Student: The target is a post-transcriptional regulator from Bacillales, with this sequence: MSEKELMRCIEDLCNIKAEEFRMYGYENVTGEQIWACVSENYRRGWPRLNRLVNDIMSLKANRFMNWLMLSVYKD

The starting nanobody, numbered sequentially along its chain, is: EVQLVESGGGVVQPGGSLRLSCAASGSSLFFMDSAWYRQAPGKQRELVALIKTSGSTESADSVKGRFTISRVNAKDTVYLQMNSLRPEDTALYYCYMTQLRRGGTAEYWGQGTLVTVSS

This is the structural model for those sequences.
């Protein structure tokens, strides 16, 4: 899988996850926020595809919302 | 591959406004942290404002309340709205972006757009 194809896949998965959280009532969740949360731990570059997919799809709403409150609402 | 093209610079009187634009090509802003830097002649390049992938923003104390960074991801464009311009804001303004990729964090710089504030 090319890096361009991988990036498109990741963006799509993040947008799907954001929609899942919006369906649970968490308004204004964006795919960009999902990616920022998940990728925070990827300091040395992207991991293998299976880990990327698992990290995005297994993200729990409460973990994401805690991250969001600590990261975005500081100001 | 990724190219950043700034526009919107020019000559303006003190108290005036300008809006700088930075168009990214070759990748989506979805994956990018973005910033504006400036460098006046004989001075070090300094951070002006940044916008993270998450959408959160920060700006330097010297421009706080006067400059606003924003983006439109559908256009792959980052903006700097500059209000209440002062002569000390005269500088070459650079667009800067970082992106986490397979091999680590990539950094990209634009060529810069000149802003001159003079009577």
């Amino acid at each position: 899988m090319s890096e361009k194809e991988l990036m498109r896949c990741i963006e799509d998965l993040c947008n799907i996850k954001a929609e899942e959280f919006r369906m649970y009532g968490y308004e204004n969740v964006t795919g960009e926020q999902i990616w920022a949360c998940v990728s925070e731990n990827y300091r040395r570059g992207w991991p293998r595809l299976n880990r990327l997919v698992n990290d995005i799809m297994s993200l729990k709403a409460n973990r994401f919302m805690n991250w969001l409150m600590l990261s975005v609402y500081k100001d | 591959e990724v190219q950043l093209v700034e526009s919107g610079g020019g000559v303006v009187q003190p108290g005036g406004s300008l809006r700088l634009s930075c168009a990214a090509s070759g990748s989506s802003l979805f994956f990018m942290d973005s910033a504006w830097y400036r460098q006046a002649p004989g001075k070090q390049r300094e951070l002006v404002a940044l916008i993270k992938t998450s959408g959160s923003t920060e700006s330097a104390d010297s421009v706080k309340g006067r400059f606003t960074i924003s983006r439109v991801n559908a256009k792959d464009t980052v903006y700097l709205q500059m209000n209440s311009l002062r002569p000390e804001d005269t500088a070459l303004y650079y667009c800067y972006m970082t992106q986490l990729r397979r091999g680590g964090t990539a950094e990209y710089w634009g060529q810069g757009t000149l802003v001159t504030v003079s009577s």

Tutor: Every structure and binding outcome here is predicted by modelling, not measured.

Student: The first design swaps binder Ser28 to Ala in CDR1 and Thr53 to Gln in CDR2. Ser28 grazes target Glu11, and Thr53 grazes Glu32, Trp35 and Ala36. What happens?

Tutor: It ranks worse, so the start remains the baseline. Ala28 makes no lasting contact, while Gln53 reaches target Ser39 but still only skims the surface. Either swap could be responsible.

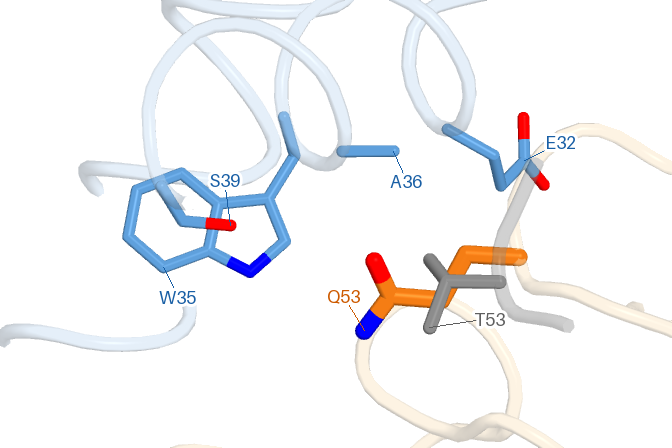
Thr53 to Gln beside target Glu32, Trp35, Ala36 and Ser39, with the old side chain gray, the new one orange and target residues blue. Throughout, dashed lines are the polar contacts of just the one model drawn; the description keeps to bonds found in a majority of the models.

Student: What about Thr53 to Lys alone?

Tutor: The modelled interaction gets stronger, making this the baseline. Lys53 lies against target Trp35 and Ala36, although binder Phe31 loses contact with Glu11. Lysine's long hydrocarbon stem probably covers that helix better, and its charge may suit nearby Glu32.

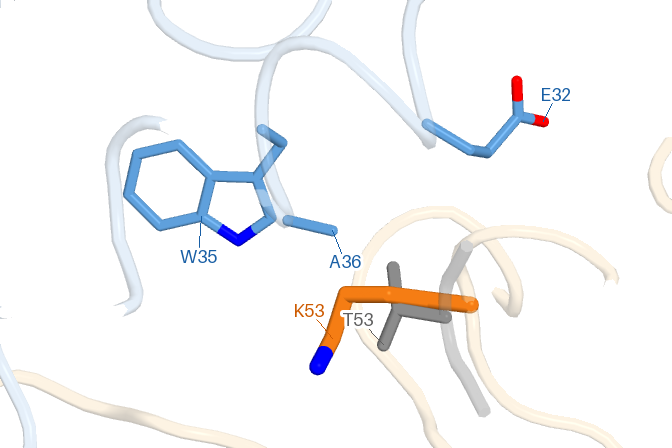
Thr53 to Lys, with target Glu32, Trp35 and Ala36.

Student: In CDR3, take Thr98 to Trp and Arg102 to Pro. Thr98 has no steady target contact. Arg102 rests on target Glu3 and Trp46 and hydrogen-bonds to Met1 and Glu3.

Tutor: This ranks far better and becomes the baseline. Pro102 still rests on Glu3 and Trp46, and Trp98 stays off the target. Binder Phe31 regains Glu11 and Lys53 gains Glu32, while Leu100 and Arg101 lose their backbone hydrogen bonds to Trp46. Proline may stiffen the loop favorably, but the pair shares the credit.

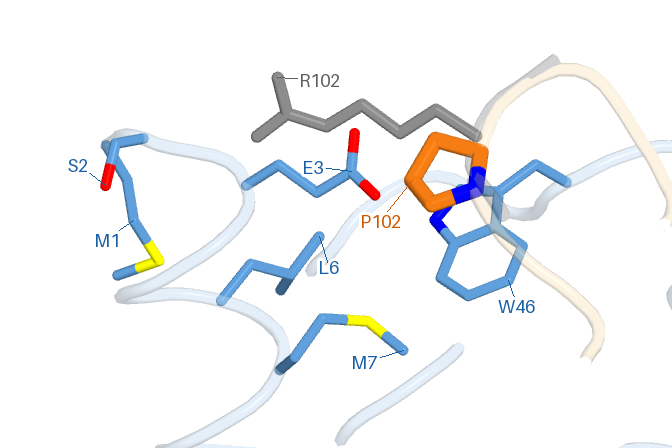
Arg102 to Pro, with target Met1, Ser2, Glu3, Leu6, Met7 and Trp46.

Student: And Ser34 to Thr in CDR1 with Ala106 to Val in CDR3? Neither old residue steadily touches the target.

Tutor: The design ranks better, and both swaps join the baseline. The new residues don't engage the target either, so contacts leave this unexplained. Their branched side chains might steady the nanobody's own strands.

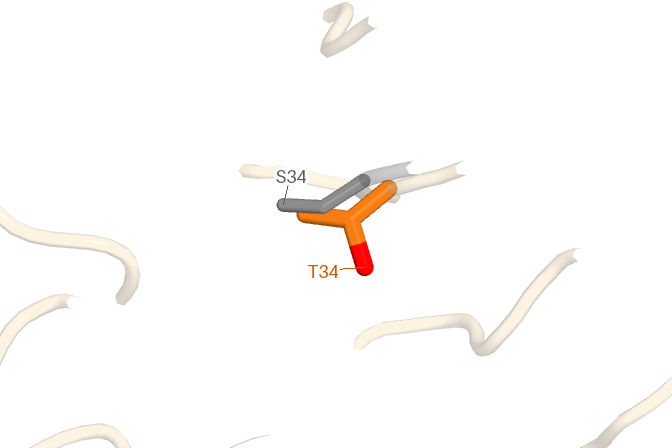
Ser34 to Thr, with no target residue close enough to draw.

Student: Next, Asp33 to Trp in CDR1 and Arg101 to Tyr in CDR3. Asp33 brushes target Arg43, while Arg101 lies against Glu3 and Met7 and forms a salt bridge with Glu3.

Tutor: The modelled interaction gets much weaker. Tyr101 keeps the packing but cannot make the salt bridge. Trp33 settles on target Ala36, and binder Lys53 loses its hold on that helix, perhaps crowded out. Both losses could matter.

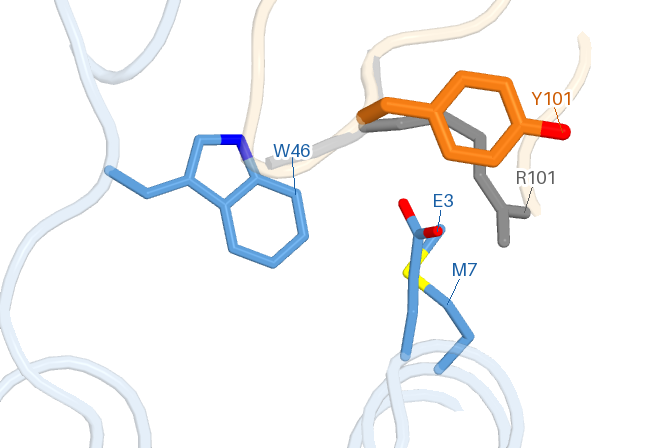
Arg101 to Tyr, with target Glu3, Met7 and Trp46.

Student: How about Phe31 to Tyr with Lys53 to Asp? CDR1's Phe31 nestles against target Met7, Ile10, Glu11 and Trp35, and Lys53 against Glu32, Trp35 and Ala36.

Tutor: It ranks far worse, with no reliable placement on the target. A hydroxyl may fit poorly in Phe31's largely hydrophobic site, or aspartate may repel Glu32.

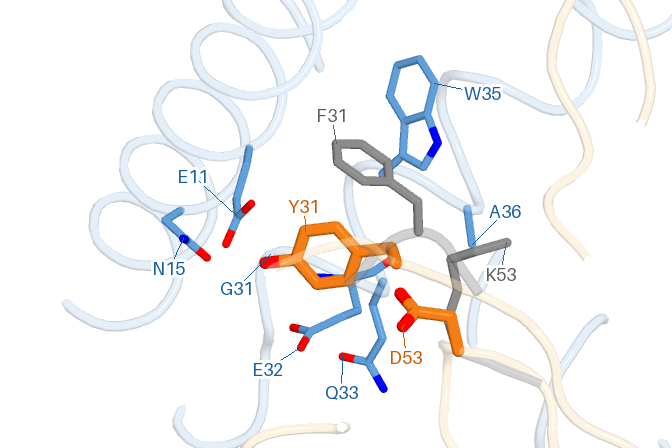
Phe31 to Tyr and Lys53 to Asp, laid onto the baseline's pose, with target Glu11, Asn15, Gly31, Glu32, Gln33, Trp35 and Ala36.

Student: Suppose we swap Gly55 to Ser in CDR2 and Pro102 to Ala. Gly55 skims target Val72, and Pro102 sits on Glu3 and Trp46.

Tutor: That gives a weaker modelled interaction. Ser55 drifts from Val72. Ala102 forms backbone hydrogen bonds with Glu3 and Trp46, and those from binder Leu100 and Arg101 to Trp46 return, but Leu100 leaves target Arg43. A looser CDR3 could be the cost, though the glycine swap may contribute.

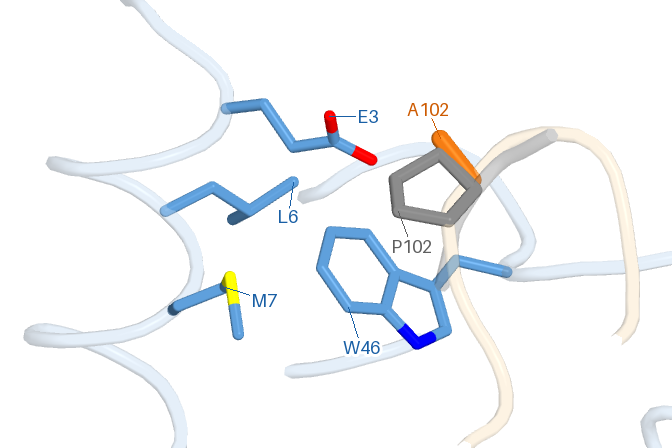
Pro102 to Ala, with target Glu3, Leu6, Met7 and Trp46.

Student: Now Glu58 to Gln in CDR2, where there is no steady target contact, plus Arg101 to Ser, at the salt bridge to target Glu3?

Tutor: This one ranks worse. Ser101 only brushes Glu3 and Trp46. Target Asp75 gains a salt bridge from binder Lys52, packing from Ser56 and a light touch from Gln58, but these apparently don't make up for arginine's reach and charge.

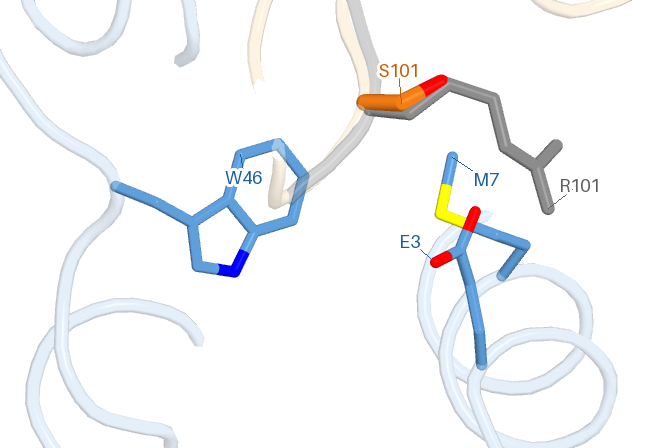
Arg101 to Ser, with target Glu3, Met7 and Trp46.

Student: CDR1's Phe30 lies among target Glu11, Cys14, Gly31, Glu32 and Trp35. What does Phe30 to Ala do?

Tutor: The design ranks far worse, and no trustworthy complex emerges. As this is the only swap, the ring looks like an anchor. It spans two target helices, and a methyl group would leave that space empty.

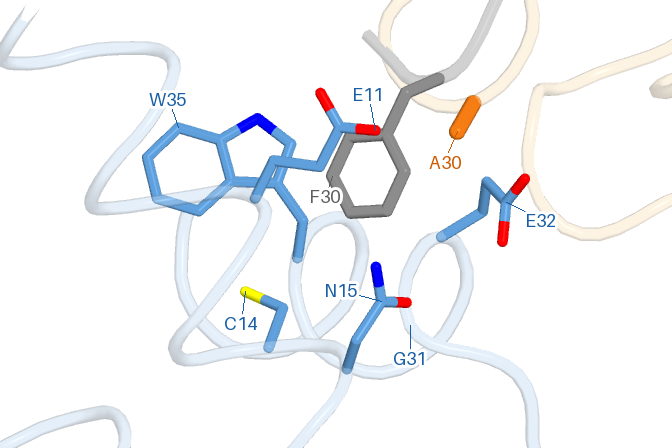
Phe30 to Ala, laid onto the baseline's pose, with target Glu11, Cys14, Asn15, Gly31, Glu32 and Trp35.

Student: And Phe30 to Ser, at the same site?

Tutor: It too ranks far worse, with its placement uncertain. A small polar side chain presumably cannot replace the ring's broad nonpolar surface.

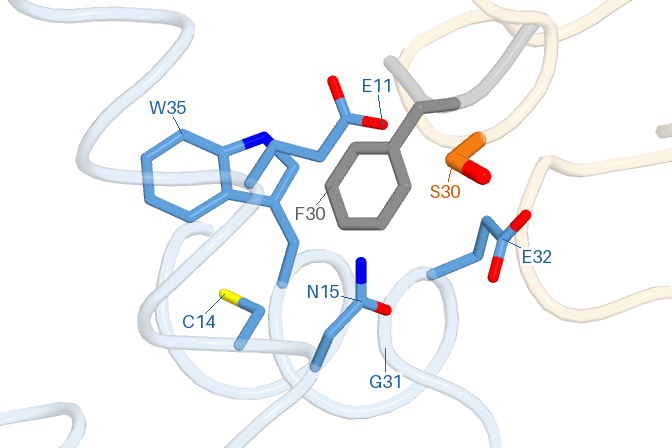
Phe30 to Ser, laid onto the baseline's pose, with target Glu11, Cys14, Asn15, Gly31, Glu32 and Trp35.

Student: What of Phe30 to Ile, together with Ser56 to Asn in CDR2? Ser56 lightly touches target Ser71 and Val72.

Tutor: Far worse again, without a dependable pose. Isoleucine is hydrophobic but smaller and branched, hinting that the site wants a flat ring. Asn56 clouds that reading.

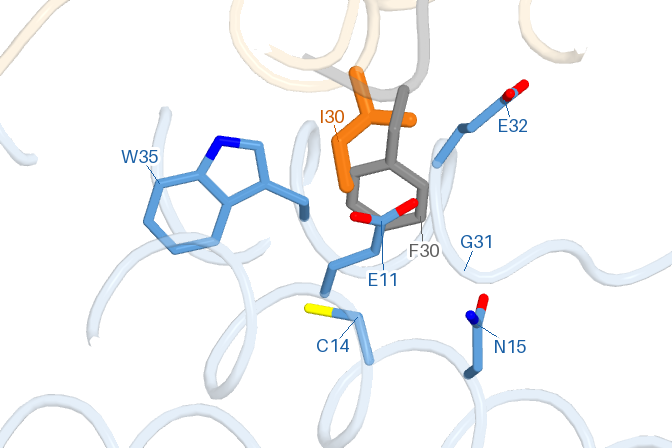
Phe30 to Ile, with target Glu11, Cys14, Asn15, Gly31, Glu32 and Trp35.

Student: Take Lys53 to Tyr with Glu58 to His. Lys53 covers target Glu32, Trp35 and Ala36, while Glu58 has no lasting contact.

Tutor: The pair ranks far worse, and the prediction settles on no clear arrangement. Tyrosine may be too bulky where slender, flexible lysine fits, though His58 cannot be excluded.

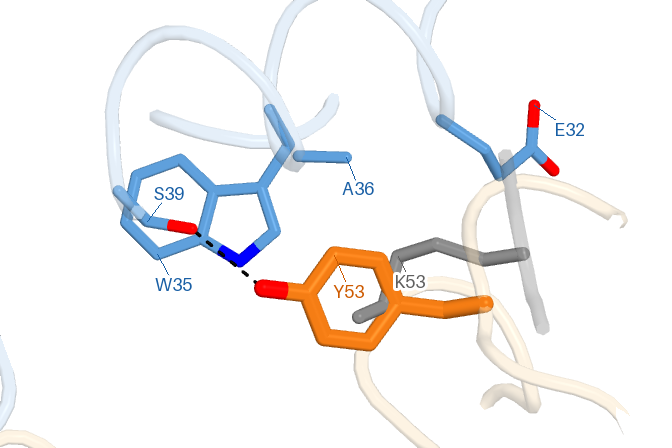
Lys53 to Tyr, with target Glu32, Trp35, Ala36 and Ser39.

Student: Then Phe31 to Leu and Leu100 to Phe? Phe31 occupies the site by target Met7, Ile10, Glu11 and Trp35, and CDR3's Leu100 leans on Tyr42, Arg43 and Trp46.

Tutor: This ranks far worse and yields no convincing pose. Both positions stay hydrophobic, so shape probably matters: leucine may underfill one site, or phenylalanine overfill the other.

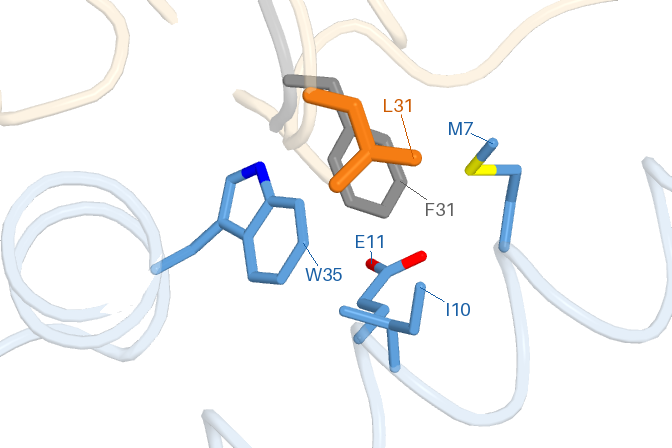
Phe31 to Leu, with target Met7, Ile10, Glu11 and Trp35.

Student: What happens with Ser28 to Phe, where serine just grazes target Glu11?

Tutor: The modelled interaction becomes much weaker. Phe28 does pack against target Lys4, Met7 and Arg8, and binder Phe31 and Leu100 gain contacts around Trp46. However, Leu100 loses Arg43 and Arg101 loses its packing on Glu3. The added bulk may shift the nanobody out of its better fit.

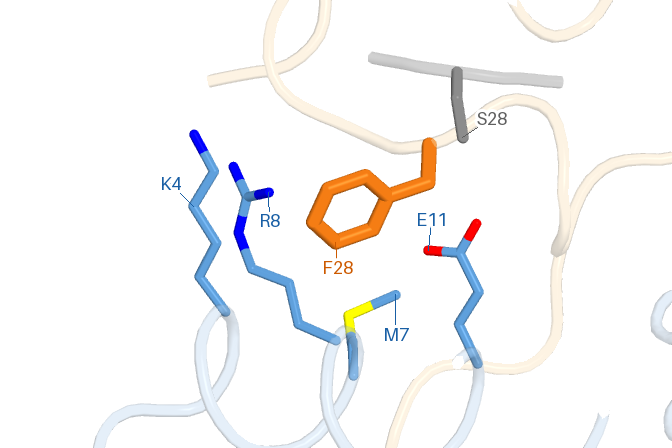
Ser28 to Phe, with target Lys4, Met7, Arg8 and Glu11.

Student: And Leu100 to Tyr alone, where leucine meets target Tyr42, Arg43 and Trp46?

Tutor: It ranks far worse. Tyr100 packs against Arg43 and hydrogen-bonds to it, but gives up Tyr42 and Trp46. Leucine's compact fit against those aromatic residues seems worth more than the polar bond.

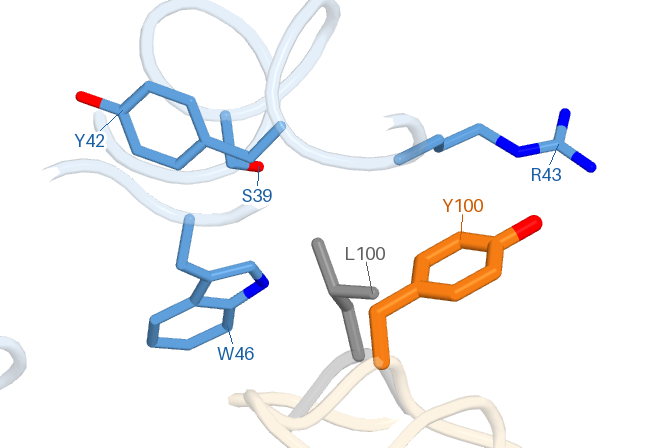
Leu100 to Tyr, with target Ser39, Tyr42, Arg43 and Trp46.

Student: Consider Lys53 to Val with Leu100 to Glu. The lysine rests by target Trp35, the leucine by Tyr42 and Trp46.

Tutor: Together they make the modelled interaction much weaker. Val53 merely skims target Glu32, Gln33 and Ala36, and Glu100 finds no stable contact. Binder Arg101 and Pro102 also stop packing on Glu3, though Pro102 picks up Gly45. Valine is probably too short, and glutamate ill suited to an aromatic patch.

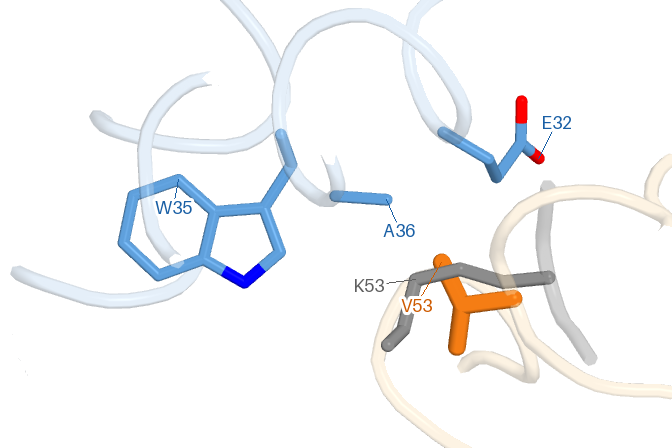
Lys53 to Val, with target Glu32, Trp35 and Ala36.

Student: How does Pro102 to Leu fare, given proline's contacts with target Glu3 and Trp46?

Tutor: It ranks worse. Leu102 keeps those contacts. As with alanine, binder Leu100 and Arg101 regain backbone hydrogen bonds to Trp46, and Leu100 trades target Arg43 for Gly45. This lone swap suggests that proline's value lies in shaping the loop.

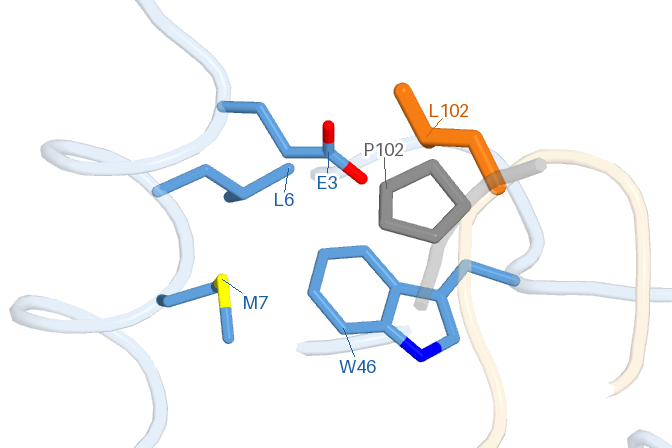
Pro102 to Leu, with target Glu3, Leu6, Met7 and Trp46.

Student: Which design is best overall?

Tutor: The one carrying Ser34 to Thr, Thr53 to Lys, Thr98 to Trp, Arg102 to Pro and Ala106 to Val. It ranks far better than the start, and its interface is confidently predicted. Its sequence is: EVQLVESGGGVVQPGGSLRLSCAASGSSLFFMDTAWYRQAPGKQRELVALIKKSGSTESADSVKGRFTISRVNAKDTVYLQMNSLRPEDTALYYCYMWQLRPGGTVEYWGQGTLVTVSS

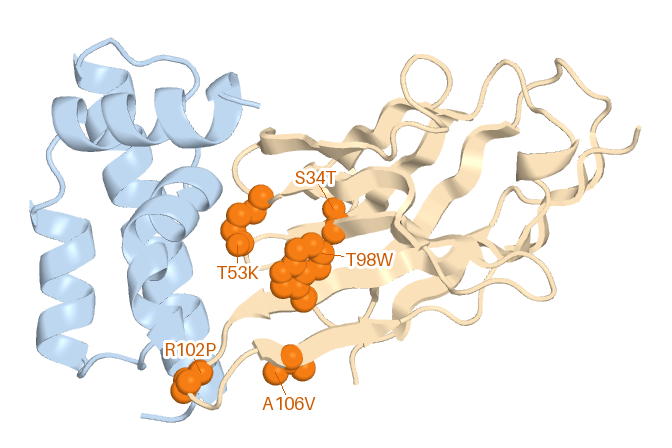
The whole final complex, with the target pale blue, the binder pale orange and side chains that differ from the start as orange spheres.

Student: So what does this target want from a binder?

Tutor: The predictions favor phenylalanines at binder positions 30 and 31, tucked between the target helices bearing Glu11 and Trp35, with the clearest evidence at 30. They favor a long, slender lysine at 53 across target Glu32, Trp35 and Ala36. Nearby, binder Ser54's backbone hydrogen-bonds to Gln33, and framework Asn73 to Glu32.

In CDR3 they favor compact leucine at 100 against target Tyr42, Arg43 and Trp46, positive arginine at 101 for Glu3, and proline at 102. Binder Trp98, Thr34 and Val106 come with improved designs, but their individual roles are unresolved.

The predictions argue against shrinking Phe30, placing aromatic bulk at 28 or 100, giving up Arg101's charge, or trading Pro102 for extra backbone hydrogen bonds.